The target is a LuxR family transcriptional regulator from Chitinophagaceae.

Target sequence: MQTTATNRIETSLSSLSPREVEILYWIAEGKGSKEIAATLHLSVHTVQKHTKNIYRKLDVHNKIEALNKTKWLIASLYRNRN

Starting minibinder sequence: SPLAKLPPRIARAMSYTIRRNAPGGPDDAAFGLLDFLEENASKLSPEQQKSVEAVLDRLADEDIDGALALIRELA

Modelled complex:
């Protein structure tokens, strides 16, 4: 059983900024870089840079690896969505 | 609108970067090209940087072949 402290963004994922967490959420929802850019009012180039930084910070090479590492975070983001 | 031509040496390096990273998917190819742009920005005019960004835009569409074709067109 995971505790609230264990599930928080204080684990190996604590290096992600709030914007990076938000982008990862939309990646998990199946959005591509252009769709994320439109949703968040960012340039596509900015989304690509954030995605690169997310994968670097998570030490992953693709979306599937990123989502596998962060499935609990995605659930947490879903609970905080309004 | 017309995009600026790229120096042939730069175009070849961009194509190599995309092809080498393509097995990781269009995101990985874009990451390689972003690193390339950071490392070579001083060698590119603002107009040429827009051309590189147009290639990144094709990768955002998950169109690796289109990105490579655009580089060839701009070389």
């Amino acid at each position: 059983m995971q505790t609230t402290a264990t599930n928080r963004i204080e684990t190996s994922l604590s290096s992600l900024s709030p914007r990076e967490v938000e982008i990862l959420y939309w990646i998990a929802e199946g959005k591509g870089s252009k769709e994320i850019a439109a949703t968040l009012h960012l340039s596509v180039h900015t989304v690509q840079k954030h995605t690169k930084n997310i994968y670097r910070k998570l030490d992953v090479h693709n979306k599937i690896e990123a989502l596998n590492k962060t499935k609990w975070l995605i659930a947490s983001l879903y609970r905080n969505r309004n | 609108s017309p995009l600026a031509k790229l120096p042939p040496r730069i175009a070849r390096a961009m194509s190599y970067t995309i092809r080498r990273n393509a097995p990781g998917g269009p995101d990985d190819a874009a990451f390689g090209l972003l690193d390339f742009l950071e490392e070579n920005a001083s060698k590119l005019s603002p107009e040429q940087q827009k051309s590189v960004e147009a290639v990144l835009d094709r990768l955002a569409d998950e169109d690796i072949d289109g990105a490579l074709a655009l580089i060839r067109e701009l070389a």

All structures and outcomes here are computed by a structure prediction model rather than measured, and real binding may differ.

The first candidate, E53F in helix 3 of the binder, is predicted to stabilize the complex. The glutamate only grazes the target's H45, whereas the phenylalanine packs against it. An aromatic ring offers a histidine a broad, flat surface, which probably accounts for the gain. This design becomes the incumbent, on which further changes are made.

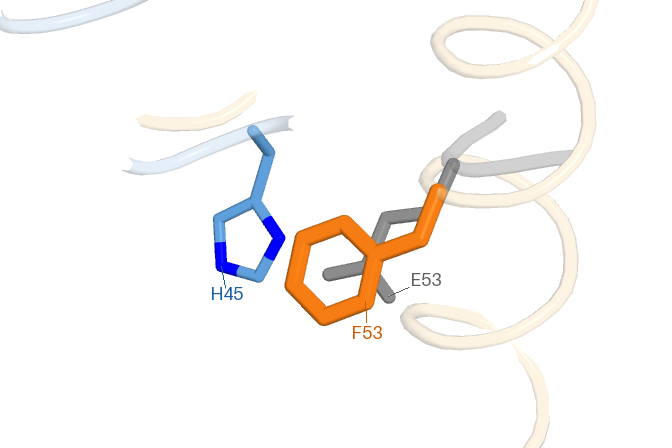
E53F beside the target's H45, with the old side chain in gray, the new one in orange and target residues in blue. In every panel, a dashed line is a polar contact in that particular model; the discussion ignores those that don't recur across predictions.

With L56F/L59D, also in helix 3, predicted binding is much weaker. In the incumbent, L56 lies against the target's Q48 and hydrogen bonds to it through the backbone, while L59 just brushes it. The candidate cannot be placed reliably on the target, so its contacts are unknown. Either the added bulk or the new charge could be responsible, and both leucines stay.

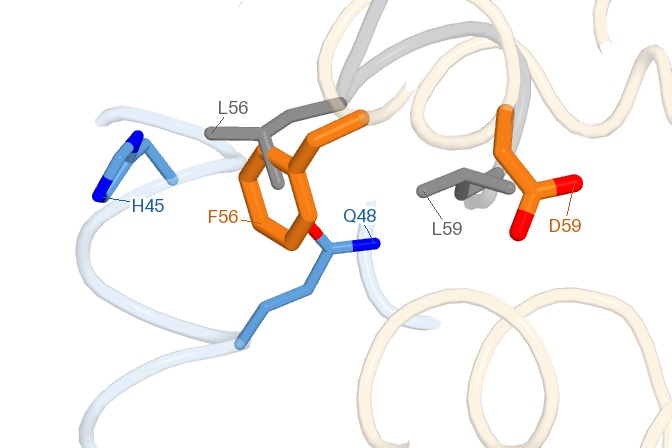
L56F/L59D, shown with the target's H45 and Q48.

L59Q alone is predicted to destabilize the complex. The glutamine finds no lasting partner, and the binder's L56 loses its backbone hydrogen bond to the target's Q48. New packing of D27 on the target's Y55 and of L56 on its H45 does not compensate. Although L59 hardly meets the target, it may help position helix 3.

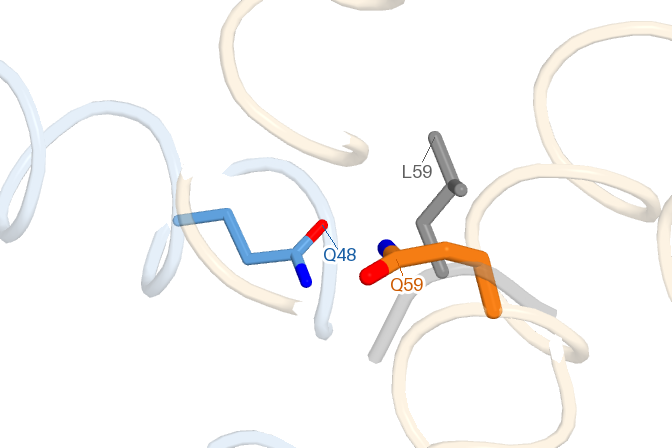
L59Q near the target's Q48.

A60G gives stronger predicted binding and is carried forward. The alanine in helix 3 rests on the target's K34, while the glycine lightly touches S33, K34, V44 and Q48. Elsewhere, binder residues A30, L56 and D57 now pack against the target's Q48, H45 and V44, respectively. Glycine usually costs a helix some stability, but removing the methyl group seems to let the binder settle closer.

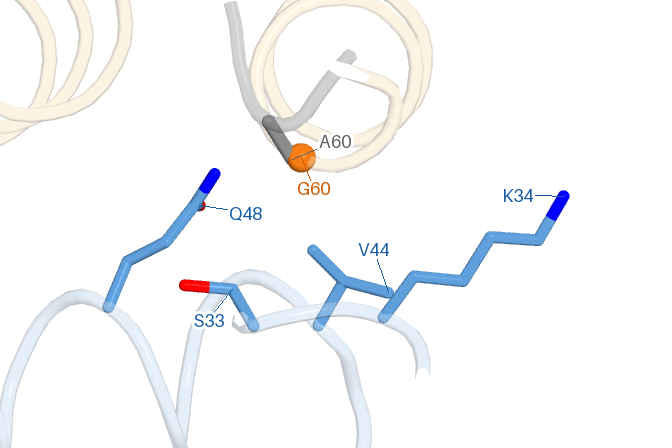
A60G among the target's S33, K34, V44 and Q48.

In helix 2, D27I weakens predicted binding. The aspartate sits at the fringe of the target's S33 and Y55, and the isoleucine leans on T51 instead. That packing apparently does not repay the loss of a carboxylate, which can accept hydrogen bonds and generally suits the start of a helix.

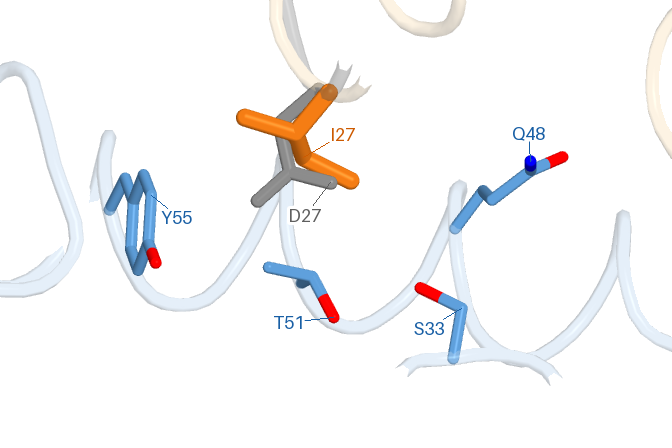
D27I with the target's S33, Q48, T51 and Y55.

K43E/F53E is predicted to destabilize the complex greatly. Position 43 in helix 2 has no persistent target contact with either side chain, while position 53 goes back to skimming the target's H45. The binder does gain a hydrogen bond from D27 to the target's Y55 and packing of L34 on H45. The lost ring is a likely cause, given the first candidate, but the charge reversal at 43 may contribute.

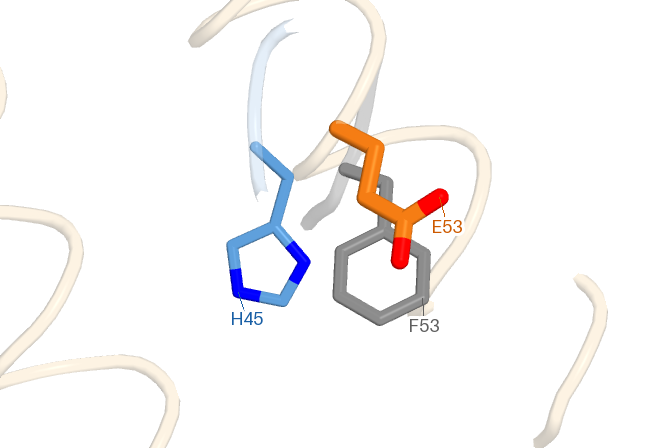
The F53E change beside the target's H45.

Predicted binding is also weaker with L37E. This helix 2 leucine does not engage the target, and the glutamate reaches out to hydrogen bond with the target's H45, while the binder's D57 comes off the target's V44. The leucine may support the binder's own packing, a role that a charged side chain would fill poorly.

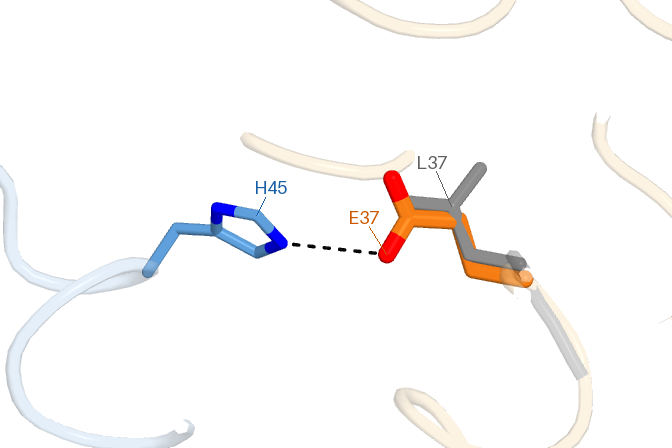
L37E and the target's H45.

D35N, in helix 2, makes predicted binding much weaker. The aspartate forms a salt bridge with the target's K52, and the asparagine keeps only a neutral hydrogen bond to it. Since the two side chains are nearly the same size and shape, the negative charge is most likely what matters here.

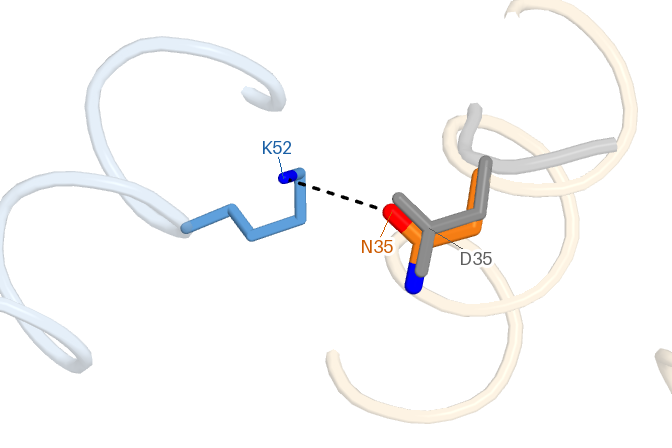
D35N facing the target's K52.

D28R/L56E is predicted to stabilize the complex and becomes the incumbent. Position 28 in helix 2 makes only glancing contact with the target's H61, before and after. At 56, glutamate gives up the leucine's packing on the target's Q48 but keeps the backbone hydrogen bond to it, and it adds a hydrogen bond to H45 while still lying against that ring.

Elsewhere, the binder's D27 now hydrogen bonds to and packs against the target's Y55, L34 gains contact with the target's H45, and D61 loses its salt bridge to the target's K34. A polar partner for the histidine is an attractive explanation, though this candidate cannot divide the credit between its two changes.

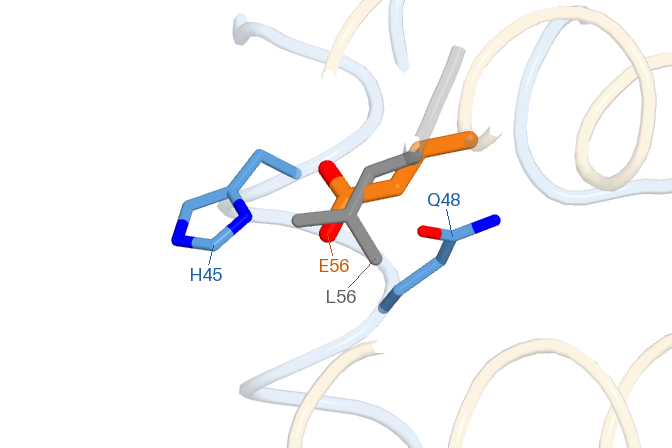
The L56E change with the target's H45 and Q48.

Against this incumbent, R28N has weaker predicted binding. The asparagine makes a hydrogen bond to the backbone of the target's H61, which the arginine scarcely reaches, so the contacts do not explain the result. Asparagine's lower tendency to form a helix is one possibility.

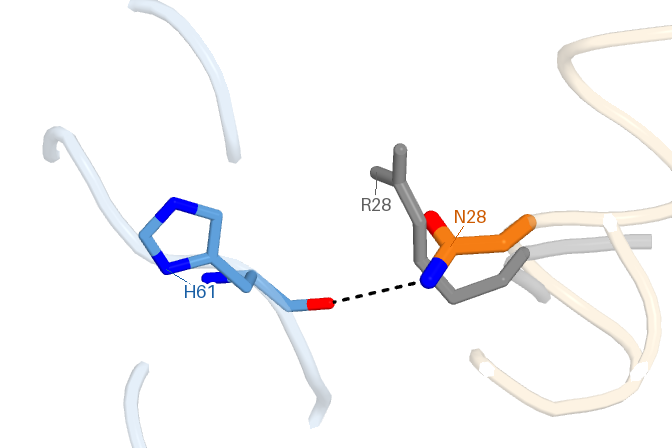
R28N next to the target's H61.

L34M is predicted to destabilize the complex. From helix 2, both side chains cover the target's H45, Q48 and K49, but with methionine the binder's E56 loses its backbone hydrogen bond to Q48. The branched, less flexible leucine may set a spacing that lets the neighboring helix make that bond.

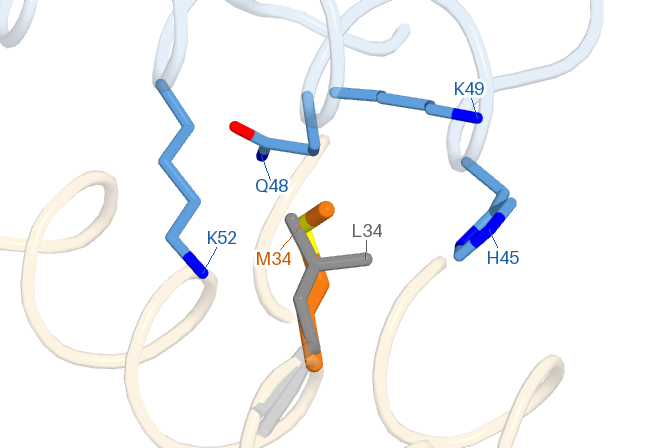
L34M against the target's H45, Q48, K49 and K52.

L59I leaves predicted binding essentially unchanged. Isoleucine brushes the target's Q48 just as leucine does, and the loss of a salt bridge between the binder's E62 and the target's K63 has little net effect. Taken with L59Q, this suggests that hydrophobic character matters more here than exact shape. The incumbent keeps L59.

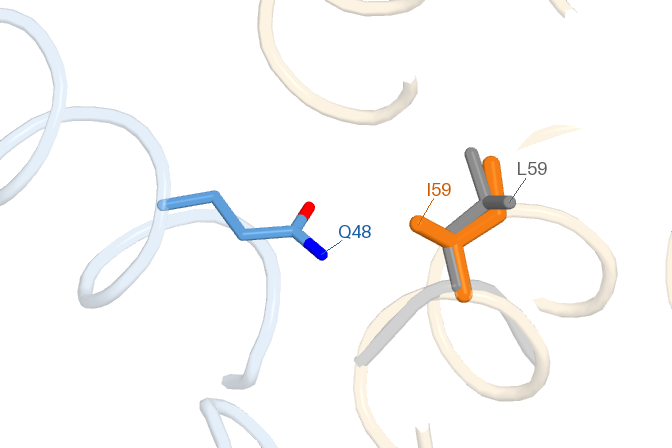
L59I near the target's Q48.

D57T, in helix 3, is likewise neutral for predicted binding and is not adopted. The aspartate rests on the target's V44 and the threonine on its K34, and the binder's D61 regains its salt bridge to that lysine. The two arrangements seem to be of about equal value.

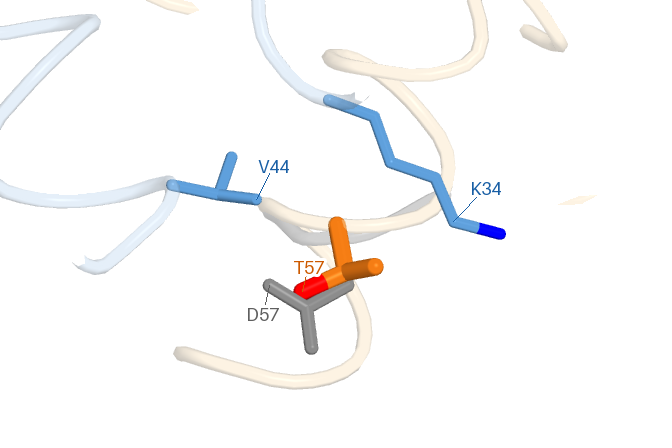
D57T with the target's K34 and V44.

With D27S, predicted binding is far weaker. The incumbent's aspartate hydrogen bonds to the target's Y55 and lies against its ring, whereas the serine candidate has no dependable bound arrangement to inspect. Serine is shorter and uncharged, and since isoleucine also loses here, the position appears to need the aspartate's reach, its charge or both.

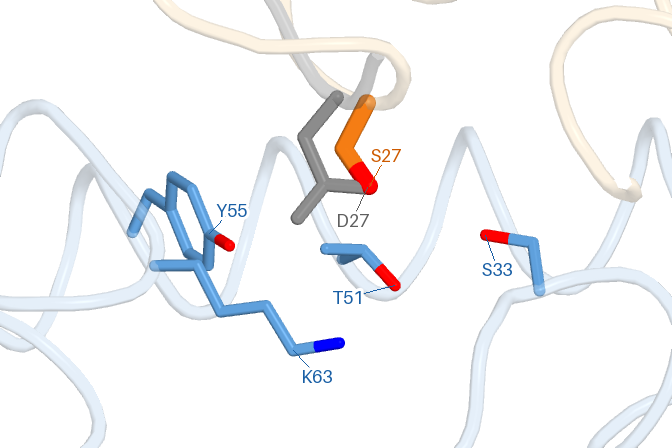
D27S laid onto the incumbent's pose, with the target's S33, T51, Y55 and K63.

R28Y/E56S is predicted to destabilize the complex severely. The tyrosine packs against the target's Y55 and H61, where the arginine only skims H61. The serine preserves the backbone hydrogen bond to the target's Q48 but loses both the hydrogen bond and the packing with H45. Leaving that histidine is the more obvious cost, although the tyrosine cannot be cleared.

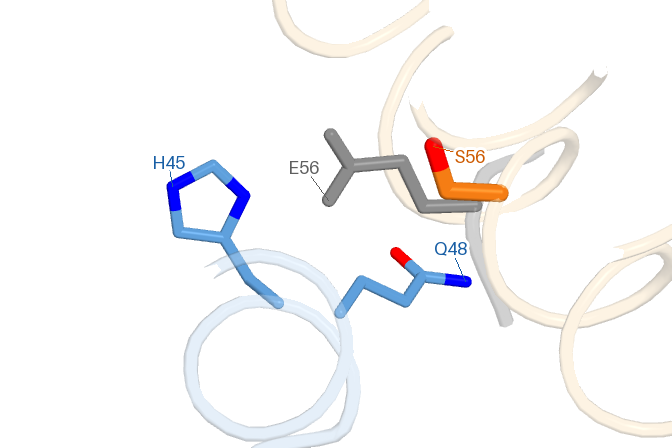
The E56S change beside the target's H45 and Q48.

E56R on its own gives much weaker predicted binding. Arginine lies along the target's H45 and Q48 but makes neither of the glutamate's hydrogen bonds. The binder's F53 and D57 also lose their packing on the target's H45 and V44, respectively. A long, positive side chain probably disturbs its neighbors and is a poor match for this lysine-rich face.

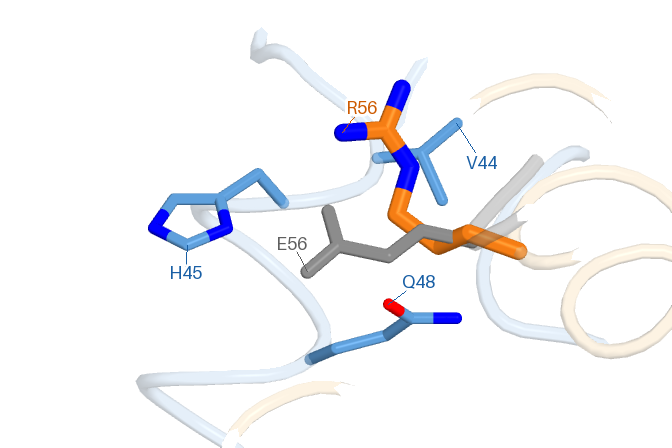
E56R with the target's V44, H45 and Q48.

For D35E/E56S, the prediction is a greatly destabilized complex. Glutamate at 35 retains the salt bridge to the target's K52 and adds packing against it, while serine at 56 again keeps the backbone bond to Q48 and lets go of H45. Both candidates carrying E56S fare badly, which points toward the serine, but neither isolates it, and the effect of D35E remains open.

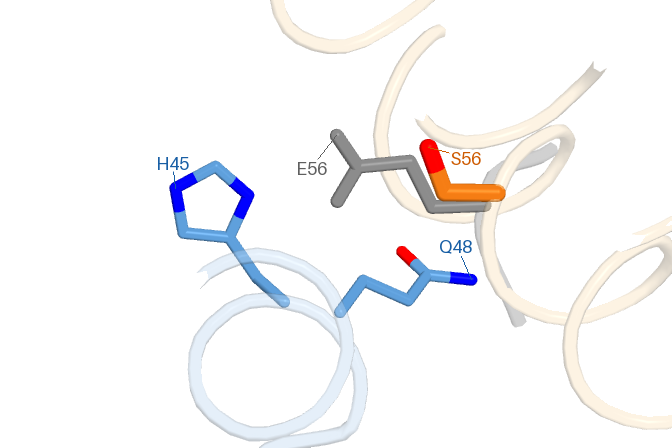
The E56S change, drawn with the target's H45 and Q48.

Restoring the alanine with G60A weakens predicted binding. In the present incumbent, G60 makes backbone-to-backbone hydrogen bonds with the target's S33 and K34, and alanine reduces these to faint contacts with S33, K34, V44 and Q48. The binder also loses the packing of A30 and the backbone bond of E56 with the target's Q48, along with the packing of D57 on V44. The binder's D61 recovers its salt bridge to the target's K34, but the methyl group appears to wedge the chains apart.

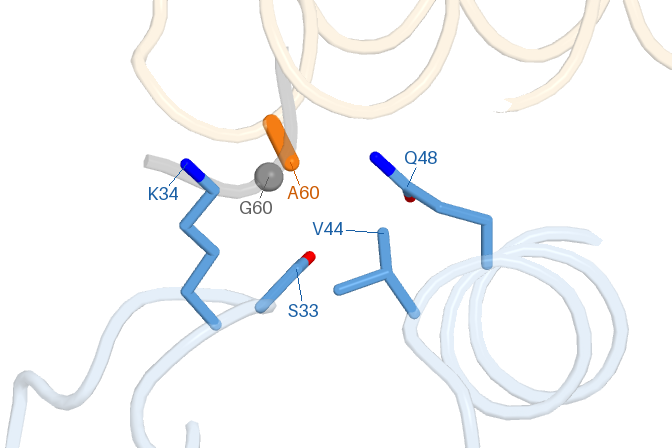
G60A among the target's S33, K34, V44 and Q48.

D61Q, in helix 3, is predicted to destabilize the complex. Both side chains rest on the target's K34, but with glutamine the binder's D57 slips off the target's V44. Even without a salt bridge in the incumbent, the aspartate may benefit from a looser attraction to the lysine.

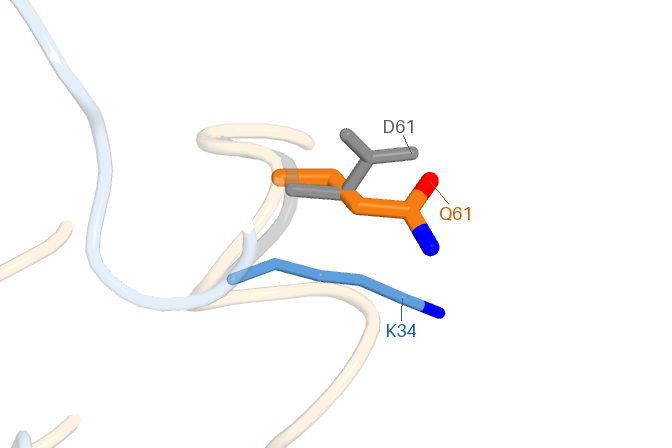
D61Q beside the target's K34.

The best design overall is therefore D28R/E53F/L56E/A60G, with a confidently modelled interface and much stronger predicted binding than the starting design.

Final sequence: SPLAKLPPRIARAMSYTIRRNAPGGPDRAAFGLLDFLEENASKLSPEQQKSVFAVEDRLGDEDIDGALALIRELA

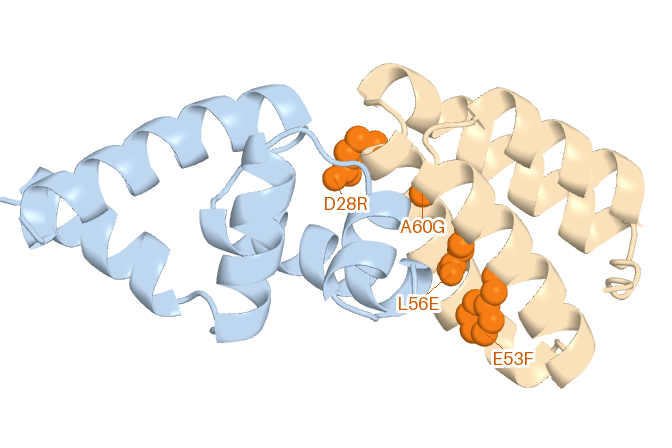
The whole final complex, with the target in pale blue, the binder in pale orange and the side chains that differ from the start as orange spheres.

The predictions favor a binder that meets this target with helices 2 and 3, combining snug hydrophobic packing with well-placed acids. On helix 2, they favor aspartate at 27 for the target's Y55, a negative charge at 35 for its K52, and leucine at 34 against its H45, Q48 and K49. The binder's A30 sits on the target's Q48, and F31 on its T51, K52 and Y55, though neither is varied. On helix 3, the preferred partners for the target's H45 are an aromatic ring at 53 and a glutamate at 56. Glycine at 60 allows backbone pairing with the target's S33 and K34, and aspartate at 61 suits that same lysine.

Binder position 57 tolerates threonine, while 37 and 59 seem best kept hydrophobic and 28 does better with arginine than asparagine. The predictions argue against removing the acids at 27, 35 or 61, placing arginine or probably serine at 56, and adding even a methyl group at 60. They also give little reason to value a new contact for its own sake, since several candidates gain a hydrogen bond or extra packing and still have weaker predicted binding.